A binder for the catalytic chain of ferredoxin-thioredoxin reductase faces a mixed chemical surface: a largely helical patch of nonpolar side chains set among lysines, arginines and acids. Covering the nonpolar groups is favorable, but taking water away from the charges has a cost.

Target sequence: MIESYSDSFVAMKKFAETYAKRTNTFFCNDLSITQIVLEGLAKHKDEYGAPLCPCRHYDDKSEEVASTYWNCPCVPMRERKECHCMLFLTKDNEFAGSSQTL

Starting design, a 79-residue minibinder: SEKKERAKAKRIVAELKKNGYKSISKKDEEALKTFLRKVFKEDGGLSEKDAEVVIEMFESYFKNGNLKSAVDMIEPLMQ

Co-folded model of the target and the binder:
Amino acid sequence: MIESYSDSFVAMKKFAETYAKRTNTFFCNDLSITQIVLEGLAKHKDEYGAPLCPCRHYDDKSEEVASTYWNCPCVPMRERKECHCMLFLTKDNEFAGSSQTL
Amino acid sequence: SEKKERAKAKRIVAELKKNGYKSISKKDEEALKTFLRKVFKEDGGLSEKDAEVVIEMFESYFKNGNLKSAVDMIEPLMQ
């Protein structure tokens, strides 16, 4: 990495690492996906005040942030461990890697 | 220690579930934040400054009036 990561990225990375460990989920077997998702979460946190899921289309991101449904960890992840960004994957998911650290 | 903060956080979460997630006192909200700071600093290795960014993420649930989302985020961390 030739430039420093933002405070939001560093925080999202550490949040995700801690959350994965505490929920027994794993990062993608391709950590470049993990990197991209964390960058998107940090960007949305900075721009909209919350880490809105970066892997979905929204007509109005401010409205989606207010609803909290897709704010990471999103409702599908909170309720079913179902992360559509492939950030937090259960062990039986074919795309799950062995890592909980980036 | 995180053990004391975790116990307090568990009581607050149980109370929120019991009252249907209707409201939280400022004191209890700060207690949940204190627990989160300890988790991320002690377990996650974050500096005080970086832990505050994660706390801002948690605070967004309260700003949007969604206490259930706040509980759902924090509850796995209380193990």

Each mutant carries one or more swaps and is compared with the working design, the best so far. However plausible they look, the structures and binding effects here are all computed, not measured.

## Mutant 1

Problem: In your opinion, do M to Y at position 57, N to H at 66 and P to L at 76 push the binder's predicted affinity up or down?

Solution: Far down, so the starting design stays. Binder M57 lies against target M12, F15 and P51, P76 meets target T23, and N66 has no steady partner. The mutant cannot be placed reliably. Tyrosine may crowd the methionine's niche, but no swap can be blamed alone.

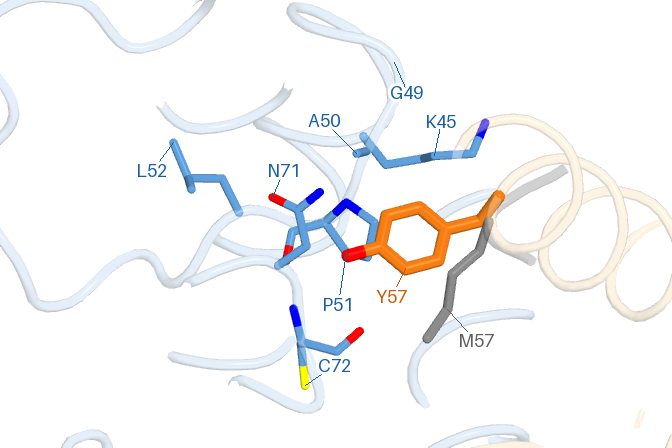
M to Y at 57, overlaid on the earlier pose near target K45, P51 and N71, with the old side chain gray, the new orange and target residues blue. The close-ups each come from a single predicted structure, whose polar contacts are dashed; only those that persist from model to model count as bonds in the text.

## Mutant 2

Problem: Can you tell me whether modelled binding gets worse or better with N to S at position 64?

Solution: Worse, most likely, and the swap is dropped. Asparagine rests against target A66 and T68, whereas serine only grazes them, probably because it is shorter.

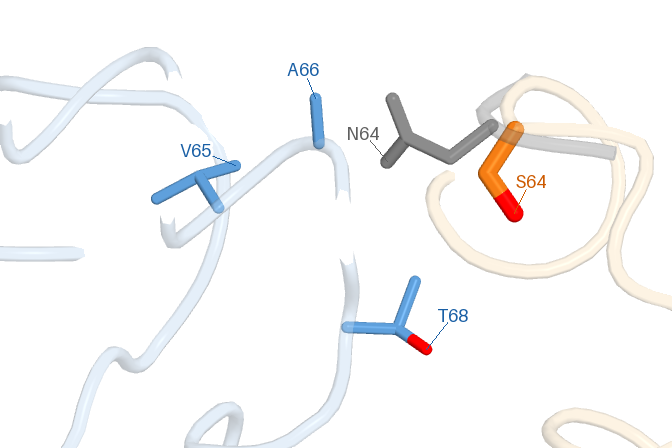
N to S at 64, with target V65, A66 and T68.

## Mutant 3

Problem: Does P to I at position 76 reduce predicted affinity?

Solution: Yes, it seems to decrease, so proline stays. Isoleucine trades target T23 for Y19 and R78. Binder Y61 loses contacts with target N71 and C72, and binder L77 leaves target Y19, suggesting that replacing the rigid ring shifts the wider fit.

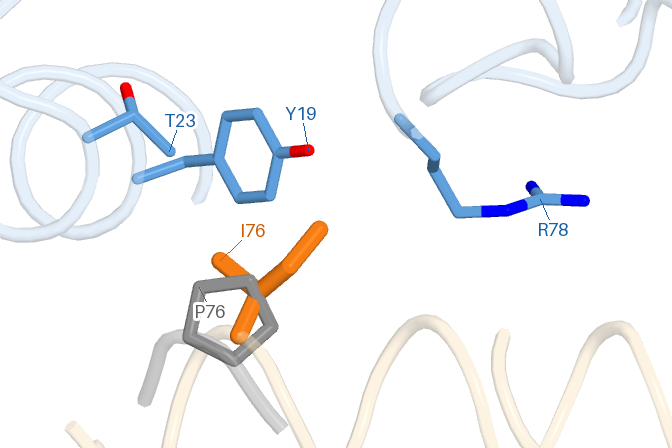
P to I at 76, with target Y19, T23 and R78.

## Mutant 4

Problem: Would you say G to E at position 44 pushes computed affinity up or down?

Solution: Far up, and this becomes the working design. In helix 2, glycine hardly reaches target K14 and T18, while glutamate settles against both, its charge plausibly suiting the lysine. Binder D50 and V54 also gain packing on target V10 and F15, respectively. Together these gains apparently outweigh lost salt bridges to target R22 and D7.

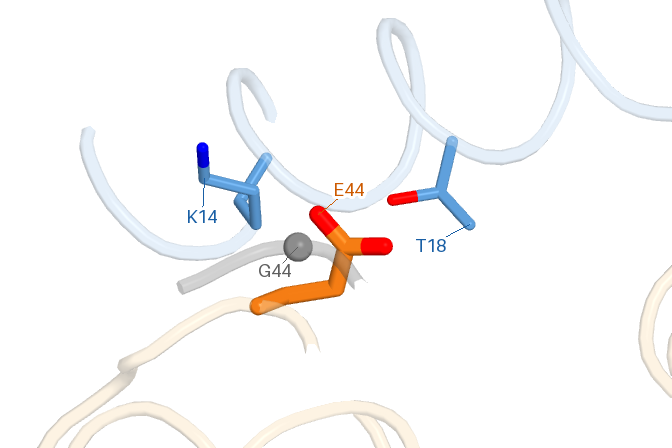
G to E at 44, with target K14 and T18.

## Mutant 5

Problem: Is predicted binding worse or better with G to K at position 20, I to V at 55 and M to L at 78?

Solution: Better, most likely, and all three are carried forward. Binder M78 only brushes target R22, and none of the new residues touches the target steadily. The contacts do not explain the gain.

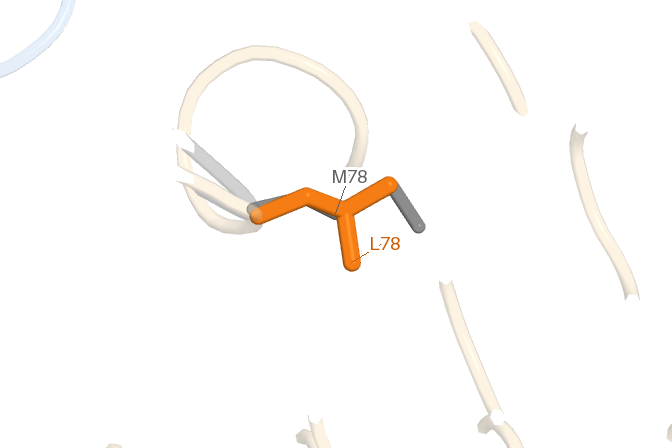
M to L at 78, with no target residue near enough to draw.

## Mutant 6

Problem: Does S to D at position 69 reduce modelled affinity?

Solution: No, it seems steady, and serine stays. Serine in helix 4 hydrogen-bonds to target R78. Aspartate forms a salt bridge there and a hydrogen bond to target T68, but binder Y61 loses its bond to the target's C72 backbone. The changes may cancel.

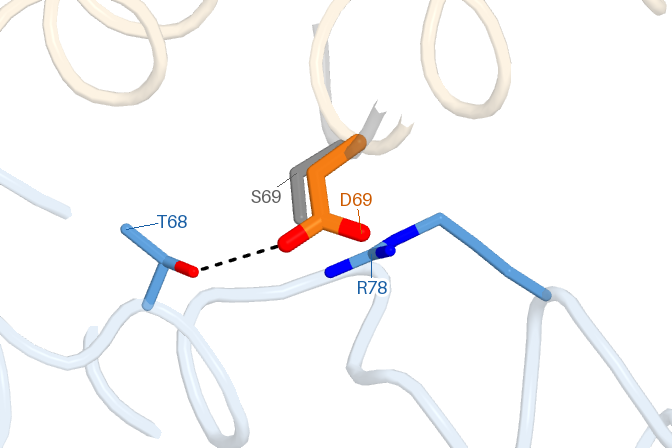
S to D at 69, with target T68 and R78.

## Mutant 7

Problem: I'd welcome your opinion: does E to F at position 56 move predicted affinity up or down?

Solution: Sharply down, so glutamate remains. Its salt bridge from helix 3 to target K45 gives way to a glancing touch from an uncharged ring. Packing shifts elsewhere too, but the lost charge pair is the likeliest cause.

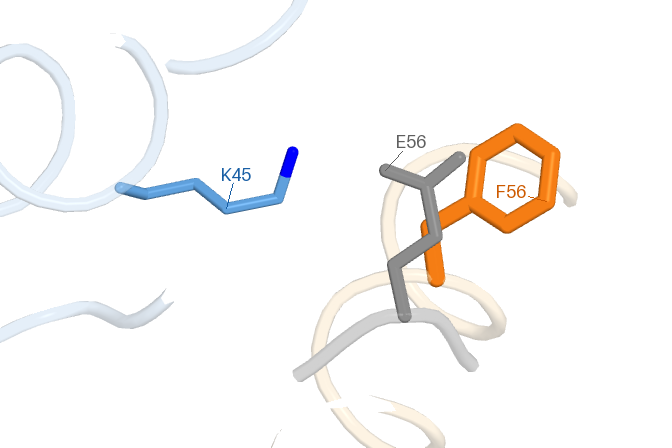
E to F at 56, with target K45.

## Mutant 8

Problem: Can you tell whether computed binding worsens or improves with K to Y at position 38, K to E at 49 and Q to P at 79?

Solution: Most likely neither, and the working design stands. Positions 38 and 49 have no steady target contact before or after. Position 79 loses a backbone hydrogen bond to target R22, but binder P76 and L78 gain such bonds, perhaps compensating.

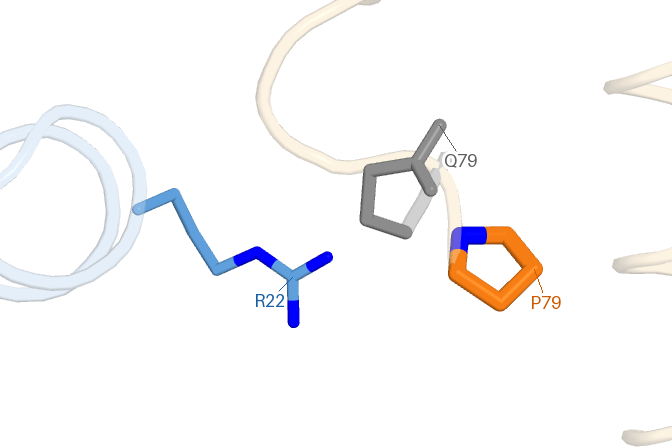
Q to P at 79, with target R22.

## Mutant 9

Problem: Do E to P at position 44, K to L at 49 and L to Q at 77 reduce predicted affinity?

Solution: Yes, it seems to fall greatly, and none is kept. Beforehand, binder E44 rests on target K14 and T18, L77 skims target T18 and R22, and K49 has no steady partner. No dependable pose emerges afterward. Proline may distort helix 2, though its effect is not isolated.

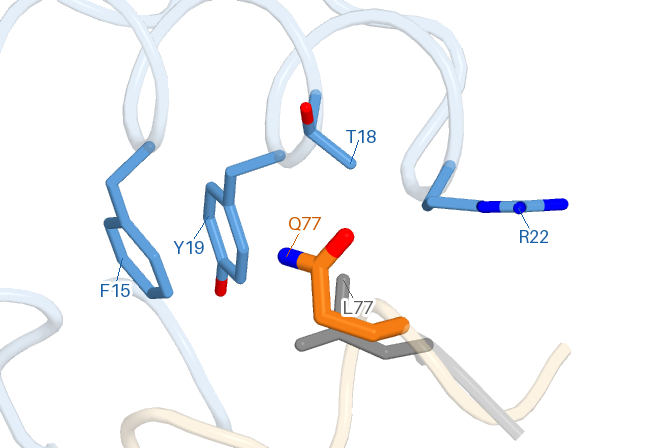
L to Q at 77, with target F15, T18, Y19 and R22.

## Mutant 10

Problem: In your view, does F to R at position 40 send modelled affinity up or down?

Solution: Far down, so phenylalanine stays. Its ring covers target K14, F15 and T18, and the arginine mutant finds no convincing placement. A positive charge probably suits neither this nonpolar contact nor the nearby lysine.

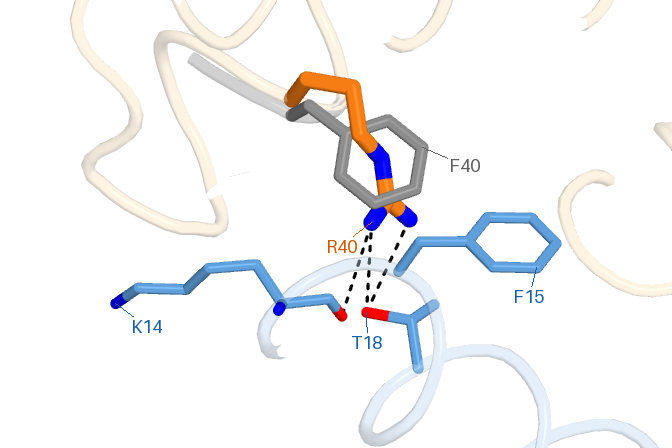
F to R at 40, with target K14, F15 and T18.

## Mutant 11

Problem: Does predicted binding get worse or better with E to L at position 44, L to Y at 46 and Y to T at 61?

Solution: Much worse, most likely, and all are discarded. Binder E44 and L46 both meet target K14, while Y61 lies against target T68 and N71 and hydrogen-bonds to the target backbone. Disturbing both areas may be too much, but the mutant's pose is too uncertain to tell.

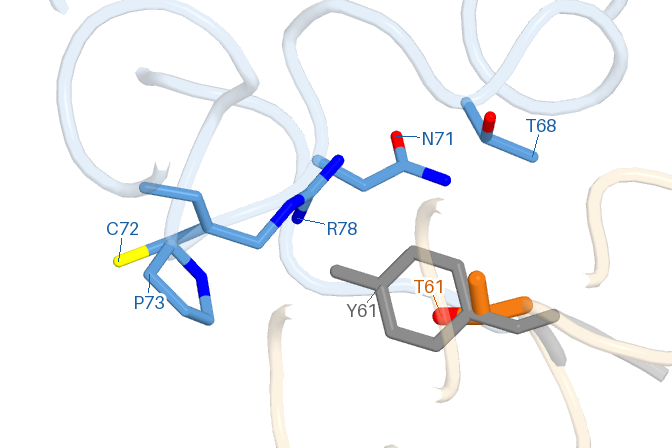
Y to T at 61, with target T68, N71, C72 and R78.

## Mutant 12

Problem: Does S to P at position 60 reduce computed affinity?

Solution: No, it seems to increase, and proline joins the working design. Serine grazes target G49 and A50, and proline just as lightly meets target A50, V65, T68 and N71. Binder V54 gains packing on target A11, and binder N64 exchanges packing on target A66 for a hydrogen bond to its backbone, although binder Y61 loses contacts. Proline may help by reshaping helix 3.

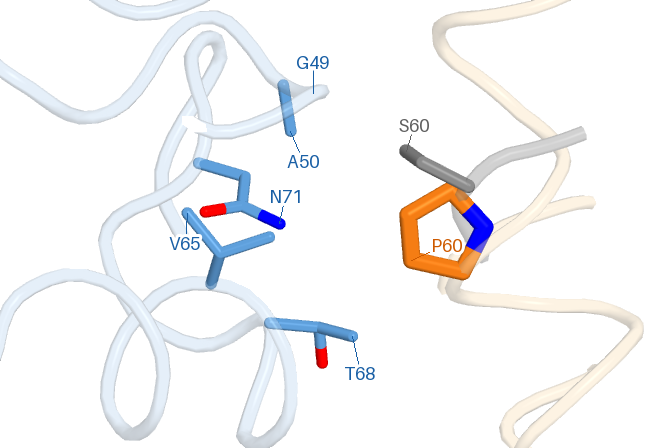
S to P at 60, with target A50, V65, T68 and N71.

## Mutant 13

Problem: Would you expect E to G at position 44, V to I at 55 and P to S at 60 to push predicted affinity up or down?

Solution: Far down, so the working design holds. All three restore starting residues. Glycine gives up the packing on target K14 and T18, position 55 still has no steady partner, and serine's contacts are faint. The loss fits the earlier gains at 44 and 60, without showing each swap's share.

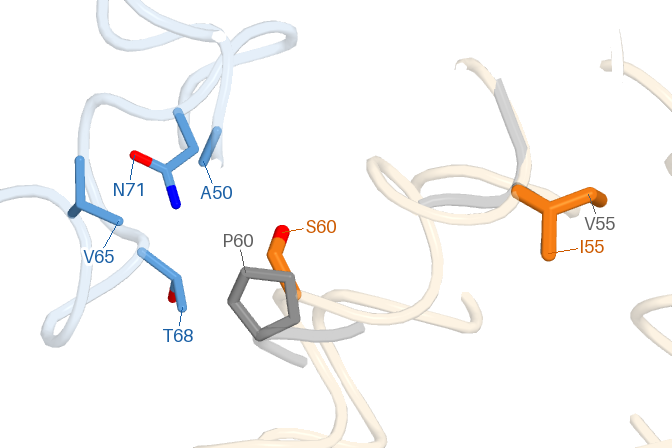
P to S at 60 and V to I at 55, with target A50, V65, T68 and N71.

## Mutant 14

Problem: Can you tell me, please, whether modelled binding is worse or better with F to Y at position 40, E to K at 44 and D to E at 50?

Solution: Much worse, most likely, and none is retained. Positions 40 and 44 keep their packing partners, but binder K44 now sits against target K14, and binder E50 approaches target D7. Repulsion between like charges is a reasonable suspect.

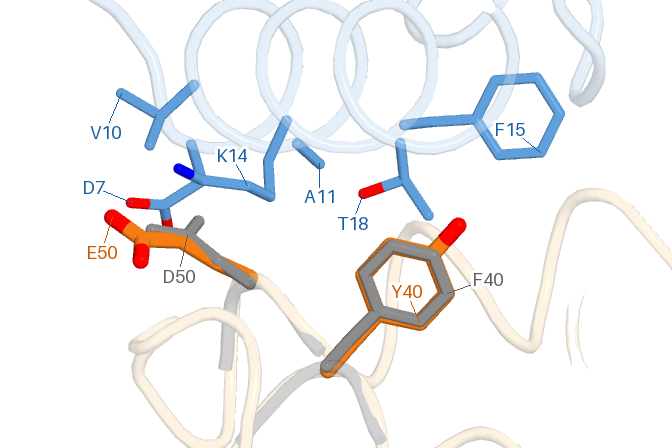
F to Y at 40 and D to E at 50, with target D7, V10, K14, F15 and T18.

## Mutant 15

Problem: Does Y to W at position 61 reduce predicted affinity?

Solution: Yes, it seems to drop steeply, so tyrosine stays. Tryptophan keeps target T68 and adds N71 and P73, but lacks the hydrogen bond to target R78. Farther along helix 3, packing on target S8, V10 and K45 disappears, suggesting that the bulkier ring displaces the helix.

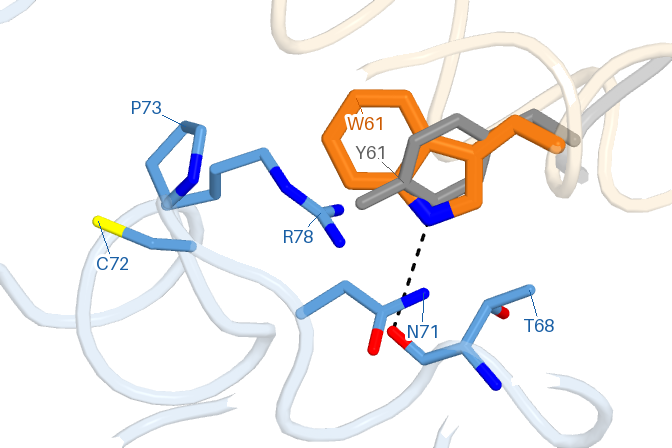
Y to W at 61, with target T68, N71, P73 and R78.

## Mutant 16

Problem: In your opinion, does Y to L at position 61 push computed affinity up or down?

Solution: Neither direction, it seems, and tyrosine is kept. Leucine still lies against target T68 without bonding to R78. That bond therefore looks dispensable, which makes bulk the likelier trouble with tryptophan.

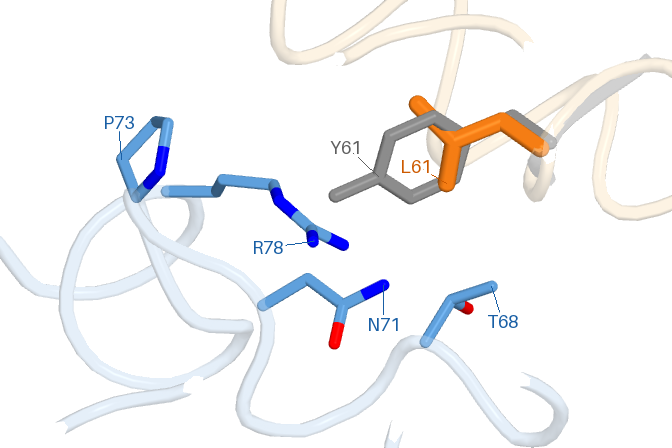
Y to L at 61, with target T68, N71, P73 and R78.

## Mutant 17

Problem: Is predicted binding worse or better with E to R at position 56, N to M at 64 and L to F at 77?

Solution: Far worse, most likely, so all are dropped. Binder F77 gains packing on target F15, T18 and Y19, where leucine makes little contact. However, position 56 loses its salt bridge to target K45, and 64 its hydrogen bond to target A66. The broken bridge echoes mutant 7 and may contribute.

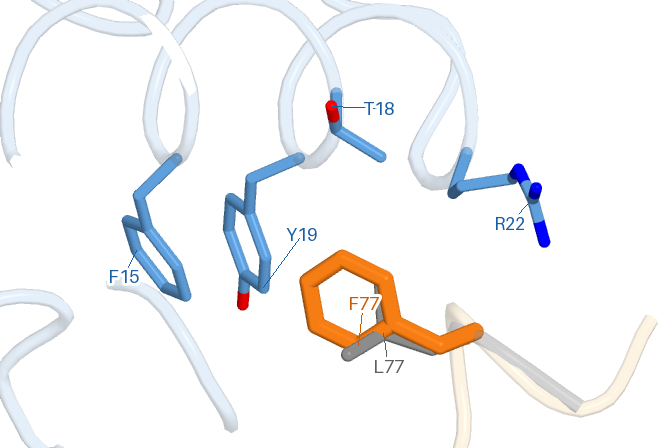
L to F at 77, with target F15, T18, Y19 and R22.

## Mutant 18

Problem: Do M to L at position 57, Y to T at 61 and N to D at 66 reduce modelled affinity?

Solution: Yes, it seems to decrease greatly, and the working design stands. Leucine keeps methionine's partners and adds target K45, while 61 and 66 still meet target T68. Yet the bond from 61 to target R78 goes, as does helix 3 packing on target S8 and V10. The helix may sit differently, though the responsible swap is unclear.

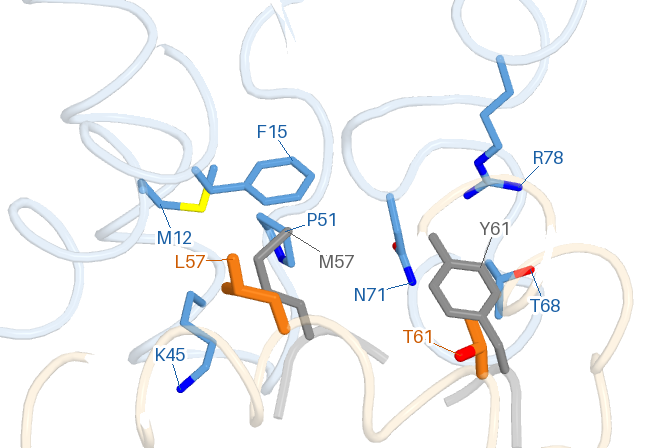
M to L at 57 and Y to T at 61, with target M12, F15, P51 and T68.

## Mutant 19

Problem: I'd welcome your view on whether E to P at position 44, L to F at 46 and D to I at 72 push predicted affinity up or down.

Solution: Far down, and none is adopted. Binder F46 still meets target K14, and I72 keeps target R78 while adding E79. Proline abandons target K14 and T18, and binder F40 also leaves that lysine. This fits the other losses involving position 44, without proving it the sole cause.

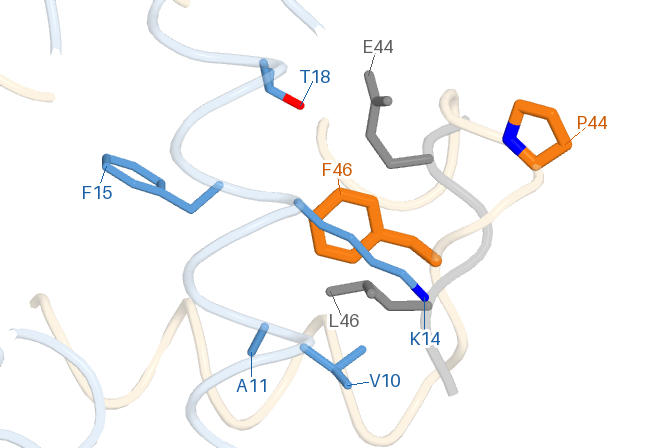
L to F at 46 and E to P at 44, with target K14, F15 and T18.

## The resulting design

The best design is mutant 12, predicted to bind far better than the start, with a confidently modelled interface. It carries G to K at position 20, G to E at 44, I to V at 55, S to P at 60 and M to L at 78.

Final sequence: SEKKERAKAKRIVAELKKNKYKSISKKDEEALKTFLRKVFKEDEGLSEKDAEVVVEMFEPYFKNGNLKSAVDMIEPLLQ

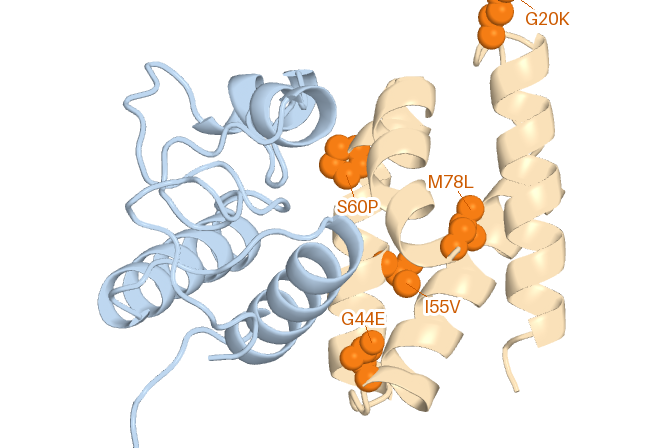
The whole final complex, with the target pale blue, the binder pale orange and side chains that differ from the start as orange spheres.

The predictions favor a nonpolar center, with binder F40, V53, V54 and M57 covering the target helix around A11, M12 and F15. Beside it they favor acids facing lysines: binder E44 against target K14 and T18, and binder E56 paired with target K45.

Toward target A66 and T68, they prefer proline at binder position 60 and asparagine at 64 over serine, and accept tyrosine or leucine at 61. Serine and aspartate serve about equally at 69, facing target R78, while proline beats isoleucine at 76, near target T23.

Single swaps argue against arginine at 40, glycine at 44, phenylalanine at 56 and tryptophan at 61. Combined swaps suggest, less firmly, avoiding proline at 44, threonine at 61 and like charges beside target K14 or D7. Added local contacts do not ensure better predicted binding, especially when packing elsewhere is lost.